# Fitting a minibinder to a cyanobacterial YkgJ protein

A phenylalanine sits among glutamates and aspartates on one helix of this target, a YkgJ family cysteine cluster protein from Cyanobacteriota. That greasy ring and its charged surroundings formed the site for a 93-residue minibinder.

Target sequence: MATWKCVKQCGACCHLDPEERPDIAEYLTPEELSLYLSMVGEGGWCINYDRLKRECKIYSNRPRFCRVEPEIFLDMYGIEPEEVNDFAIECCEQQISGVYGDRSLEMVRFSREVGDW

Starting binder sequence: QYVKNYRQALRFLRRIMRRFGLSSLRIIKFFAIFFKLKQESKSFPETVLKAIDALTEMIREEARKEGVSPEKTEEALRELEEFRREVEREAAQ

In silico complex, binder last:
């Protein structure tokens, strides 16, 4: 059974490219959308992403849309608490696949860390 | 290759969605639909067959938009129909 966790030095969730998410306004309040767009930096990477350490500089103070939490996922996606784990795994795999590719080291590391085979 | 569990089914469907060219959030929206179907359904085959129906509709809706490749649409629908037949065959055991 796979258990979701935020894999250190992954970085996939910090790739905010708006062109990959043209419908993002459907999921965010007007304030959140403004914040999201203000965070988009060079190459679509979040301005708060430390590219050398491969980590979020504001991890403990991340906006709602960057967090994996049951209340947030229910509100944003309609996902019931008992499905959050598996849904988060699918979302992370999708993001890693899009940013790094299905055969990337980042995908291998994610799969190992969550116990997925 | 035969798909034996929800994780494998979702990986297969994700590959189709990406090859077709659905946006990242449309793919995530489909994942949310999939997990709702999983909760409402009694079995793995029932879940996946309904998910194939939902994705088929989503692809046809997207294909009505200007600029969407008819060839990618046909390929995606063909792959989904092939997967449906496999799931139905296994369920009939």
């Amino acid at each position: 059974m796979a258990t979701w966790k935020c894999v250190k030095q992954c970085g996939a969730c910090c790739h905010l490219d708006p062109e990959e998410r043209p419908d993002i306004a459907e999921y965010l309040t007007p304030e959140e959308l403004s914040l999201y767009l203000s965070m988009v930096g060079e190459g679509g990477w979040c301005i708060n992403y430390d590219r050398l350490k491969r980590e979020c500089k504001i991890y403990s103070n991340r906006p709602r849309f960057c967090r994996v939490e049951p209340e947030i996922f229910l509100d944003m996606y309609g996902i019931e608490p008992e499905e959050v784990n598996d849904f988060a795994i699918e979302c992370c795999e999708q993001q890693i696949s899009g940013v790094y590719g299905d055969r990337s080291l980042e995908m291998v590391r994610f799969s190992r860390e969550v116990g997925d085979w | 290759q035969y798909v034996k569990n929800y994780r494998q089914a979702l990986r297969f469907l994700r590959r189709i969605m990406r090859r077709f060219g659905l946006s990242s959030l449309r793919i995530i929206k489909f994942f949310a639909i999939f997990f709702k179907l999983k909760q409402e359904s009694k079995s793995f085959p029932e879940t996946v067959l309904k998910a194939i129906d939902a994705l088929t509709e989503m692809i046809r809706e997207e294909a009505r938009k200007e600029g969407v490749s008819p060839e990618k649409t046909e390929e995606a629908l063909r792959e989904l129909e092939e997967f449906r037949r496999e799931v139905e065959r296994e369920a009939a055991q």

Every structure and outcome here came from computational prediction, with nothing measured at the bench. A script chose mutations in the binder, and each result was compared with the working design, the best one up to that point.

In the starting model, the binder's first helix presented a row of arginines to the target, mostly to acidic residues. Its second helix laid hydrophobic side chains around the target's Phe87.

## 1. Phe35Trp

Phe35Trp ranked far worse than the starting design. On the binder's second helix, Phe35 had rested against the target's Glu83, Asp86, Phe87 and Glu90. Tryptophan lost Glu90 but kept the others. The larger ring may have fitted poorly, although the contacts alone hardly account for so large a drop.

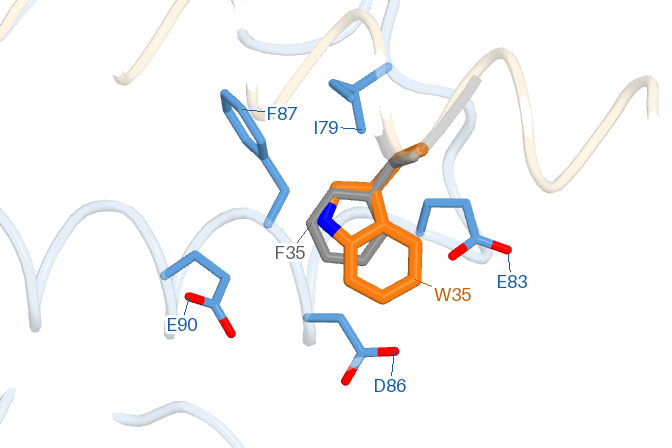
Phe35Trp, with the old side chain in gray, the new one in orange and target residues, including Phe87 and Glu90, in blue. Throughout, dashed lines are the polar contacts of just the one model drawn; the description keeps to bonds found in a majority of the models.

## 2. Leu25Thr/Phe31Tyr/Thr56Glu

Leu25Thr/Phe31Tyr/Thr56Glu was predicted to strengthen binding and became the working design. Near the start of the binder's second helix, Leu25 had touched the target's Arg21, Asp23, Ile24 and Tyr27. Threonine kept these neighbors and formed a hydrogen bond with Asp23, plausibly a better match for a partly charged patch.

The binder's Tyr31 lay against the target's Phe87, Glu90, Cys91 and Gln94, as phenylalanine had. Position 56, on the third helix, made no lasting target contact before or after. Elsewhere, binder Ser24 gained contact with target Glu20, while binder Ala32 lost target Phe87. The mutations were carried forward together, and none can take the credit alone.

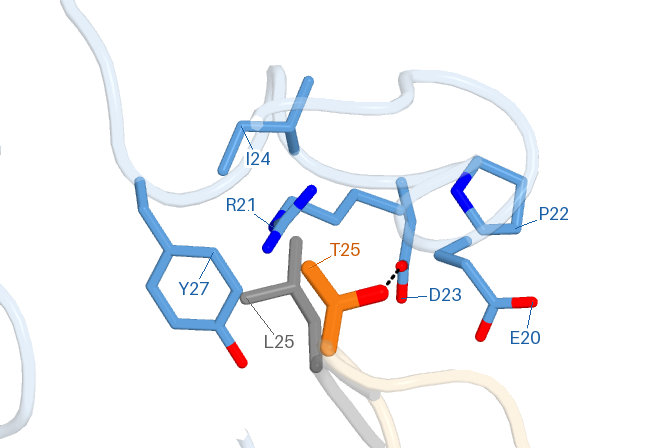
Leu25Thr beside the target's Arg21, Asp23, Ile24 and Tyr27.

## 3. Leu10Ile/Arg15Val/Ile28Asp

Leu10Ile/Arg15Val/Ile28Asp ranked worse than the new working design. On the binder's first helix, position 10 still touched target Glu90, and position 15 remained outside the interface. On the second, Ile28 had nestled against the target's Tyr77 and Cys91. Aspartate lost Tyr77 and hydrogen-bonded to target Gln94.

New polar contacts also appeared nearby, including a salt bridge from binder Arg26 to target Glu26. Placing a charge in a hydrophobic spot may have cost more than these returned, but that mutation was not tested alone.

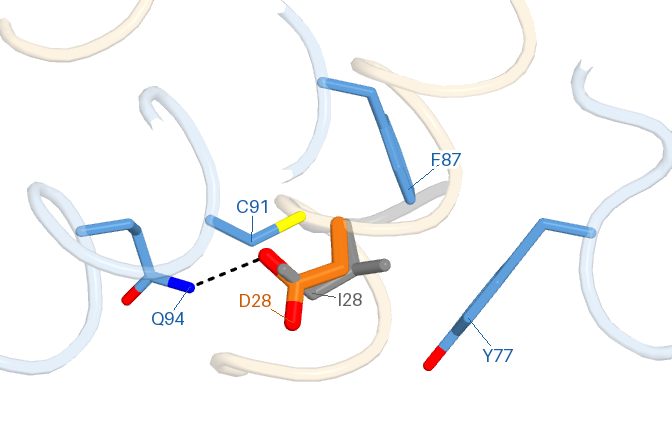
Ile28Asp among the target's Tyr77, Phe87, Cys91 and Gln94.

## 4. Ser23Thr

Ser23Thr left the ranking essentially unchanged and was not kept. This binder residue sits in the loop leading into the second helix. Serine and threonine both leaned on the target's Pro22, and the added methyl group found no new partner.

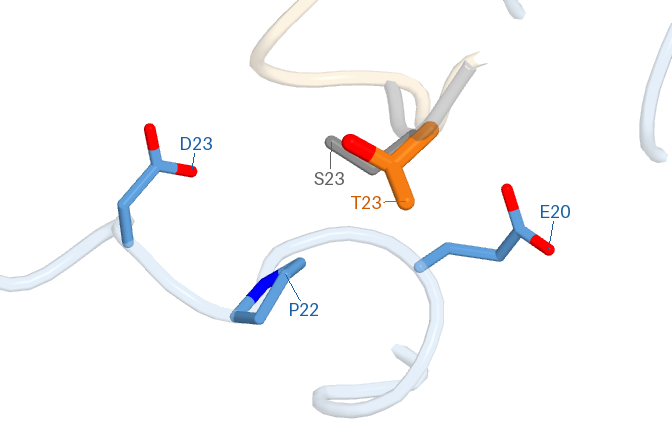
Ser23Thr next to the target's Glu20, Pro22 and Asp23.

## 5. Gln39Arg

Gln39Arg ranked about level with the working design, so glutamine stayed. Late in the binder's second helix, Gln39 had touched the target's Glu80 and Glu83. Arginine kept Glu80 and formed a salt bridge with Glu83, but the binder's Lys38 lost its own bridge to that glutamate. One charge pair may simply have replaced another.

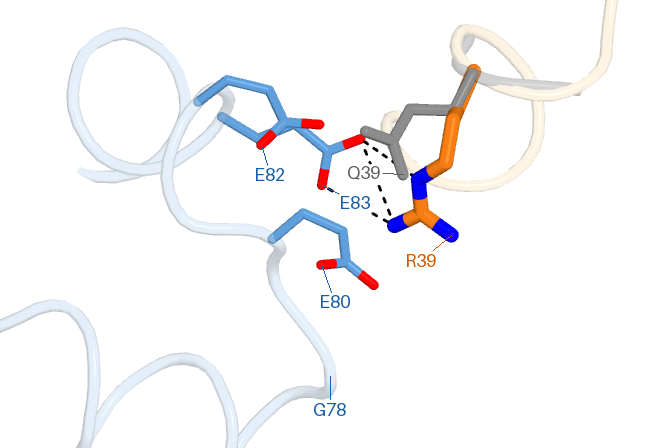
Gln39Arg near the target's Glu80, Glu82 and Glu83.

## 6. Arg14Tyr/Arg18Val/Gln39Leu

The combination Arg14Tyr/Arg18Val/Gln39Leu was predicted to weaken binding. On the binder's first helix, Arg14 had formed salt bridges with the target's Glu93 and Asp102. Tyrosine gave these up, staying against target Gln94 and hydrogen-bonding to target Ser97. Binder Arg18 had also bonded to Ser97, whereas valine found no steady partner.

Leucine at binder position 39 added contact with target Glu82, while binder Ser24 and Ile27 lost some packing. Removing positive charges opposite an acidic surface is a likely reason for the decline, though the individual effects cannot be separated.

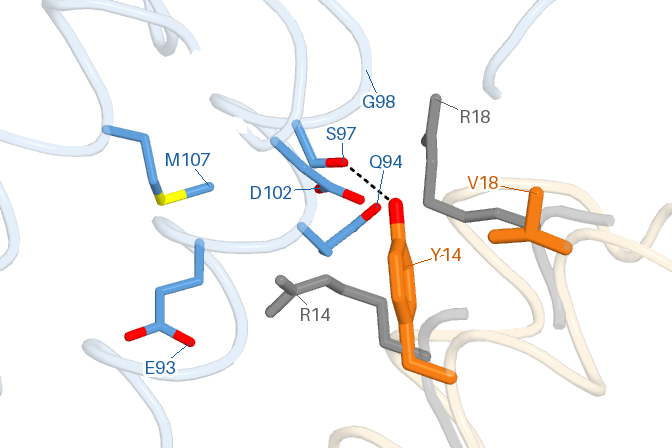
Arg14Tyr and Arg18Val opposite the target's Glu93, Gln94, Ser97 and Asp102.

## 7. Phe35Tyr

With Phe35Tyr, the design ranked worse. Tyrosine touched the same target residues as phenylalanine, namely Glu83, Asp86, Phe87 and Glu90, so the contacts do not explain the result. Perhaps the site had little room for anything beyond a plain phenyl ring, which would also fit the tryptophan result.

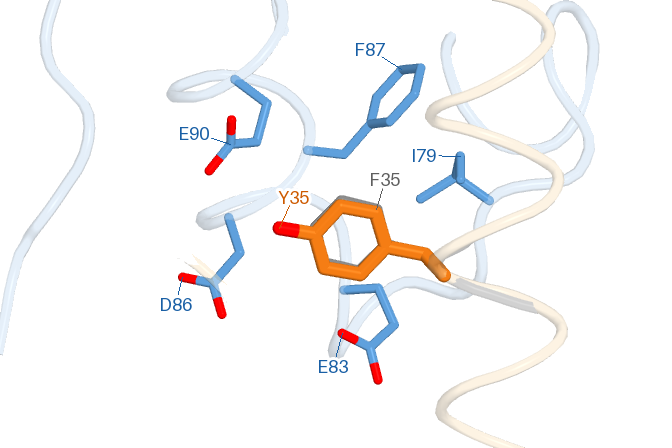
Phe35Tyr against the target's Glu83, Asp86, Phe87 and Glu90.

## 8. Ser23His

Ser23His made no appreciable difference to predicted binding and was set aside. Histidine rested on the target's Pro22, just as serine and threonine had. This binder loop position seemed to have room for a ring without profiting from one.

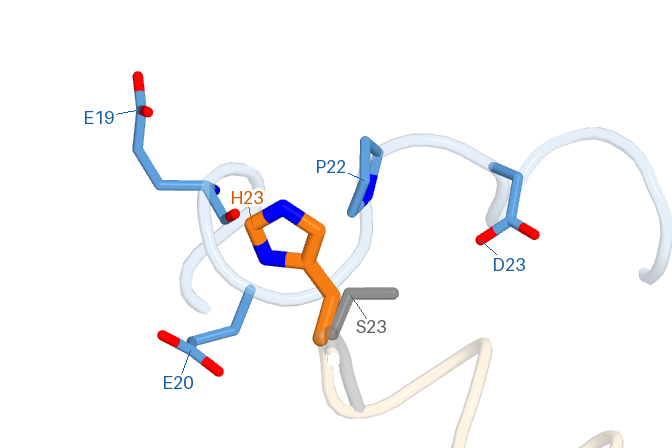
Ser23His alongside the target's Glu19, Glu20, Pro22 and Asp23.

## 9. Ser23Leu/Thr25Ser/Ile28Ser

Predicted binding weakened with Ser23Leu/Thr25Ser/Ile28Ser. Leucine in the binder's loop reached target Glu20 as well as Pro22. Serine at position 25 kept target Arg21 and gained a backbone hydrogen bond with Glu20, but lost the target's Asp23, Ile24 and Tyr27.

Serine at position 28 left target Tyr77 and only grazed Phe87 and Cys91. The smaller side chains probably left the second helix underpacked, even though binder Ala32 regained contact with target Phe87.

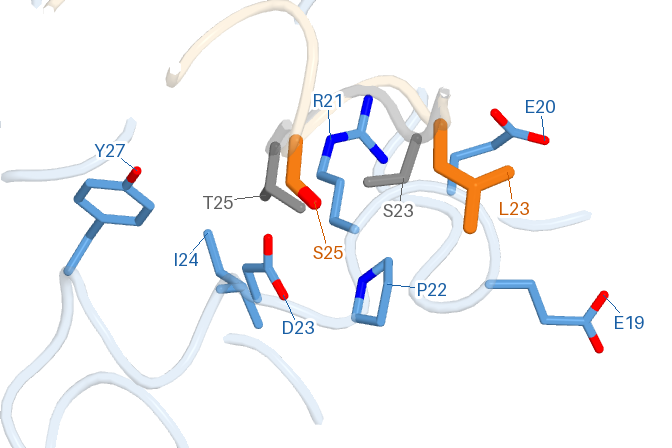
Thr25Ser and Ser23Leu with the target's Glu20, Arg21, Pro22, Asp23, Ile24 and Tyr27.

## 10. Leu10Ala/Arg18Leu/Gln39Leu

Leu10Ala/Arg18Leu/Gln39Leu ranked below the working design. Alanine at binder position 10 still touched target Glu90, though it offered less surface. Leucine at 18 could not reproduce arginine's hydrogen bond to target Ser97 and scarcely reached it. Leucine at 39 again lay among the target's Glu80, Glu82 and Glu83. Thinner packing, the missing bond or a greasy side chain among acids could each have contributed.

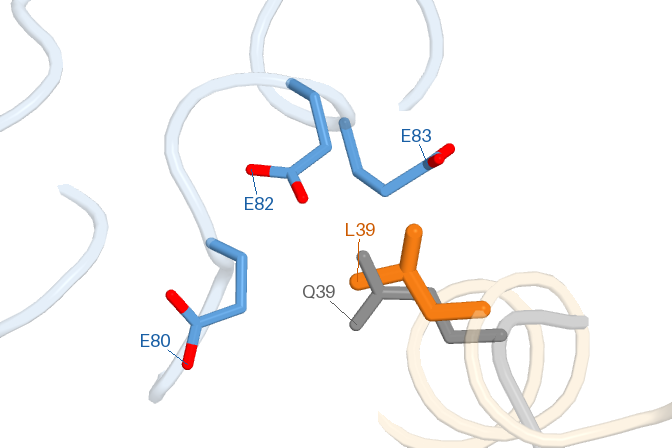
Gln39Leu beside the target's Glu80, Glu82 and Glu83.

## 11. Arg7Asn

Arg7Asn was predicted to weaken binding sharply. From the binder's first helix, Arg7 had made salt bridges with the target's Glu90, Glu93 and Asp116. The short, neutral asparagine merely brushed Glu90 and Asp116, and a new hydrogen bond from binder Arg11 to the backbone of target Asp116 did not compensate. Because this mutation came alone, it is good evidence that arginine's reach and charge mattered here.

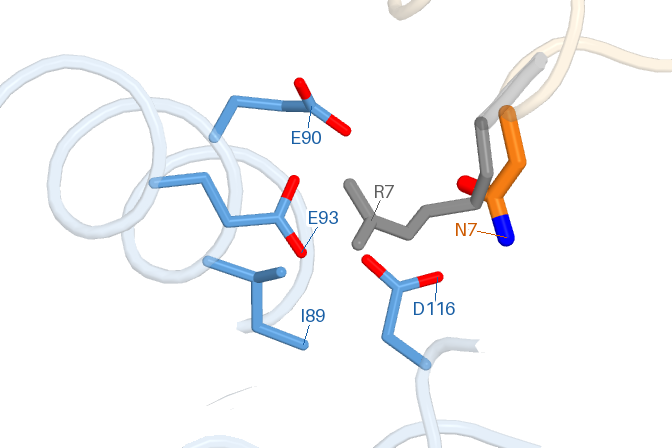
Arg7Asn facing the target's Glu90, Glu93 and Asp116.

## 12. Arg11Tyr

Arg11Tyr ranked about the same as the working design and was not adopted. Binder Arg11 had formed salt bridges with the target's Glu93 and Asp116, while tyrosine made no persistent contact. Those acids also paired with binder Arg7, one helical turn away, which may have made Arg11 dispensable. Salt bridges that look alike in a model can differ greatly in value.

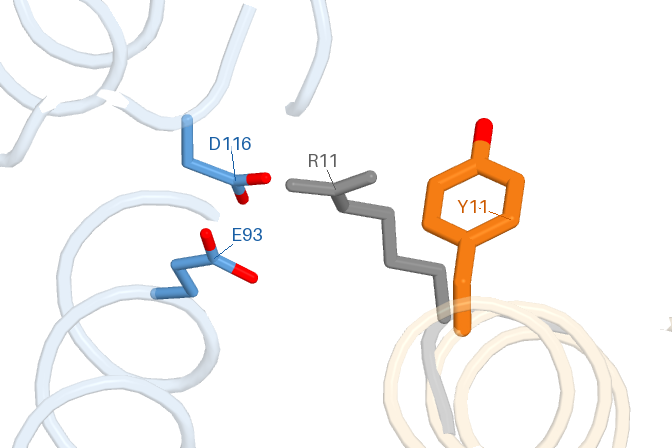
Arg11Tyr with the target's Glu93 and Asp116.

## 13. Arg11Lys/Tyr31Trp/Phe35Leu

Arg11Lys/Tyr31Trp/Phe35Leu ranked far worse. The binder could not be placed reliably on the target, so there were no new contacts to interpret. Since position 11 had tolerated a more drastic change, suspicion falls on binder positions 31 and 35, whose rings had both covered the target's Phe87 and Glu90. Enlarging one ring while removing the other may have spoiled that fit.

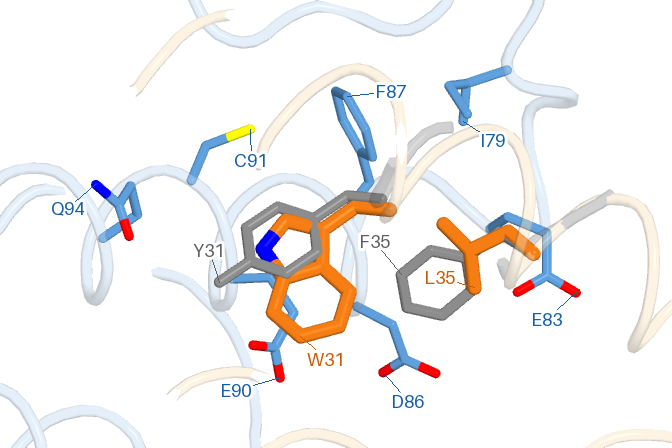
Phe35Leu and Tyr31Trp with target residues including Phe87, Glu90 and Cys91.

## 14. Tyr31Asp

Tyr31Asp caused a large fall in predicted binding strength. Aspartate still touched the target's Phe87 and Glu90, but lost Cys91 and Gln94 and brought its negative charge close to that of Glu90. Binder Arg7 lost its salt bridge to that glutamate, which paired with binder Arg14 instead, and binder Ile28 came away from target Cys91. Repulsion and the loss of the ring's surface probably acted together.

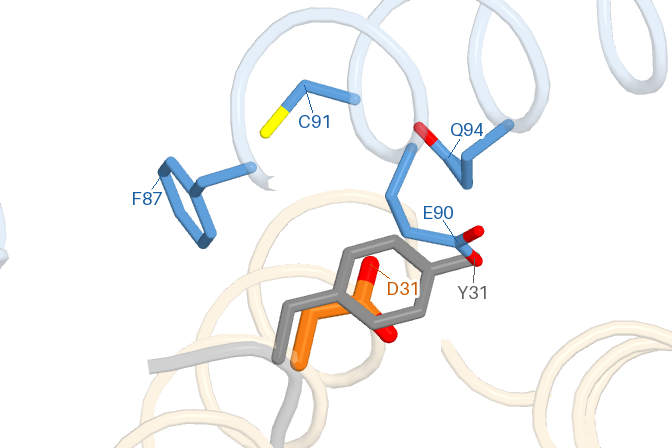
Tyr31Asp amid the target's Phe87, Glu90, Cys91 and Gln94.

## 15. Gln39Lys

The ranking held steady with Gln39Lys, and the working design stayed as it was. Lysine exchanged glutamine's contacts with the target's Glu80 and Glu83 for a salt bridge with Glu82. As with arginine, a positive charge here brought no clear gain, perhaps because water competes well for charges at the rim of an interface.

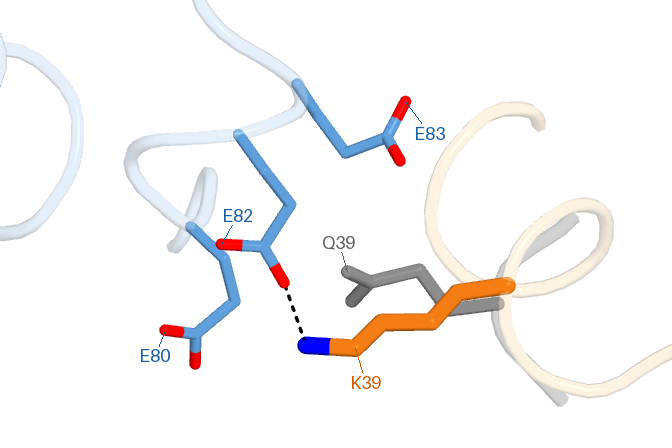
Gln39Lys by the target's Glu80, Glu82 and Glu83.

## 16. Arg18Gln/Ile27Val/Tyr31Phe

Arg18Gln/Ile27Val/Tyr31Phe came out roughly even with the working design and was not carried forward. Glutamine at binder position 18 preserved the hydrogen bond to target Ser97 and added one to target Gln94. Valine at 27 touched Gln94, as isoleucine had. Phenylalanine at 31 lost Gln94 but kept the target's Phe87, Glu90 and Cys91. Unless opposing effects canceled, neither the charge at 18 nor the hydroxyl at 31 was essential.

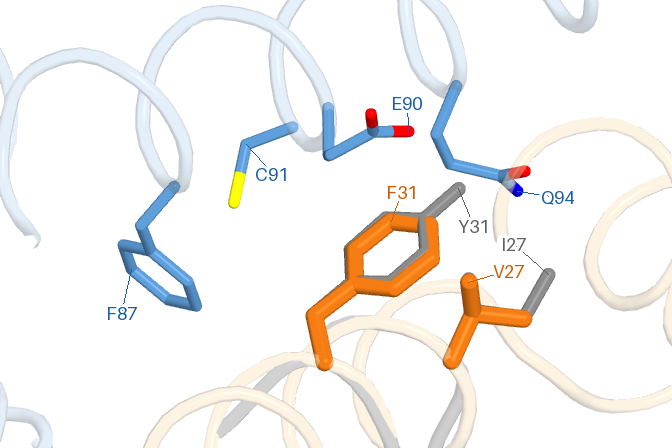
Tyr31Phe and Ile27Val near the target's Phe87, Glu90, Cys91 and Gln94.

## 17. Ser24His

Ser24His ranked better and became the working design. At the start of the binder's second helix, Ser24 had touched target Glu20, shared a backbone-to-backbone hydrogen bond with it and bonded to target Gln94. Histidine retained all of this, added a further hydrogen bond to Glu20 and reached the target's Arg21 and Gln95.

Next door, binder Thr25 gained its own backbone bond with target Glu20. The polar ring seems to have filled space that serine left open, seating this end of the helix more snugly.

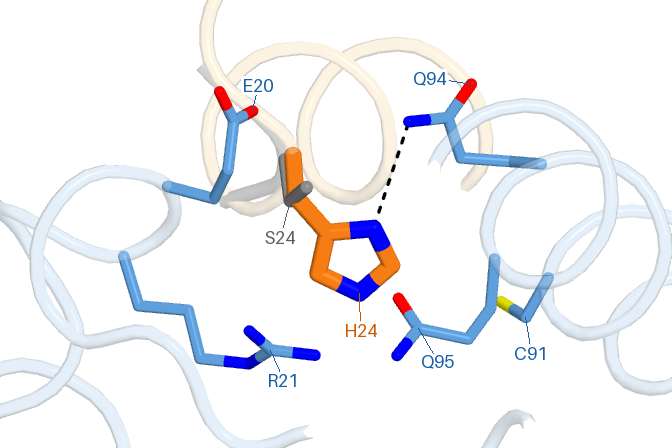
Ser24His among the target's Glu20, Arg21, Gln94 and Gln95.

## What this target wants from a binder

The best design overall carried Ser24His/Leu25Thr/Phe31Tyr/Thr56Glu. It ranked better than the start, and its interface was predicted with confidence.

Final binder sequence: QYVKNYRQALRFLRRIMRRFGLSHTRIIKFYAIFFKLKQESKSFPETVLKAIDALEEMIREEARKEGVSPEKTEEALRELEEFRREVEREAAQ

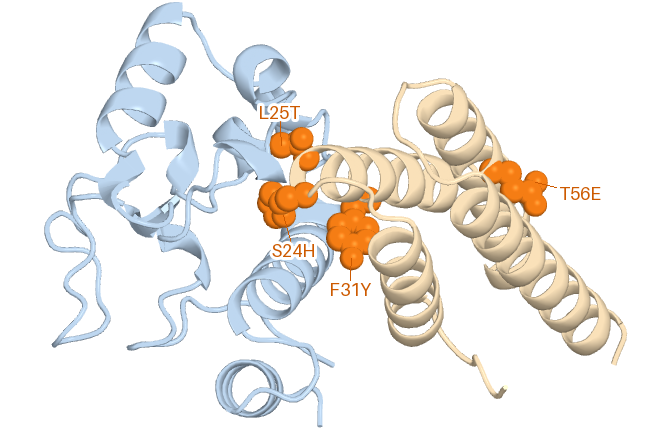
The whole final complex, with the target in pale blue, the binder in pale orange and the side chains that differ from the start as orange spheres.

The predictions favor aromatic rings at binder positions 31 and 35, covering the target's Phe87 and Glu90. Position 35 did best with phenylalanine, while 31 appeared to accept tyrosine or phenylalanine. Beside them, a hydrophobic Ile28 looks preferable against the target's Tyr77 and Cys91, although its polar replacements were only tried alongside other mutations.

Around that core, the predictions favor arginine at binder position 7, reaching the target's Glu90, Glu93 and Asp116, and histidine at 24, against the target's Glu20, Arg21 and Gln95. Combined mutations give more tentative support to threonine at 25, arginine at 14 and a hydrogen-bonding side chain at 18. Binder positions 11, 23 and 39 tolerated the single mutations tried there without benefiting.

The changes to avoid, on these predictions, are a bulkier ring at binder position 35, an acid at 31 next to the target's Glu90, a short neutral residue at 7 and, probably, a small polar or acidic side chain at 28.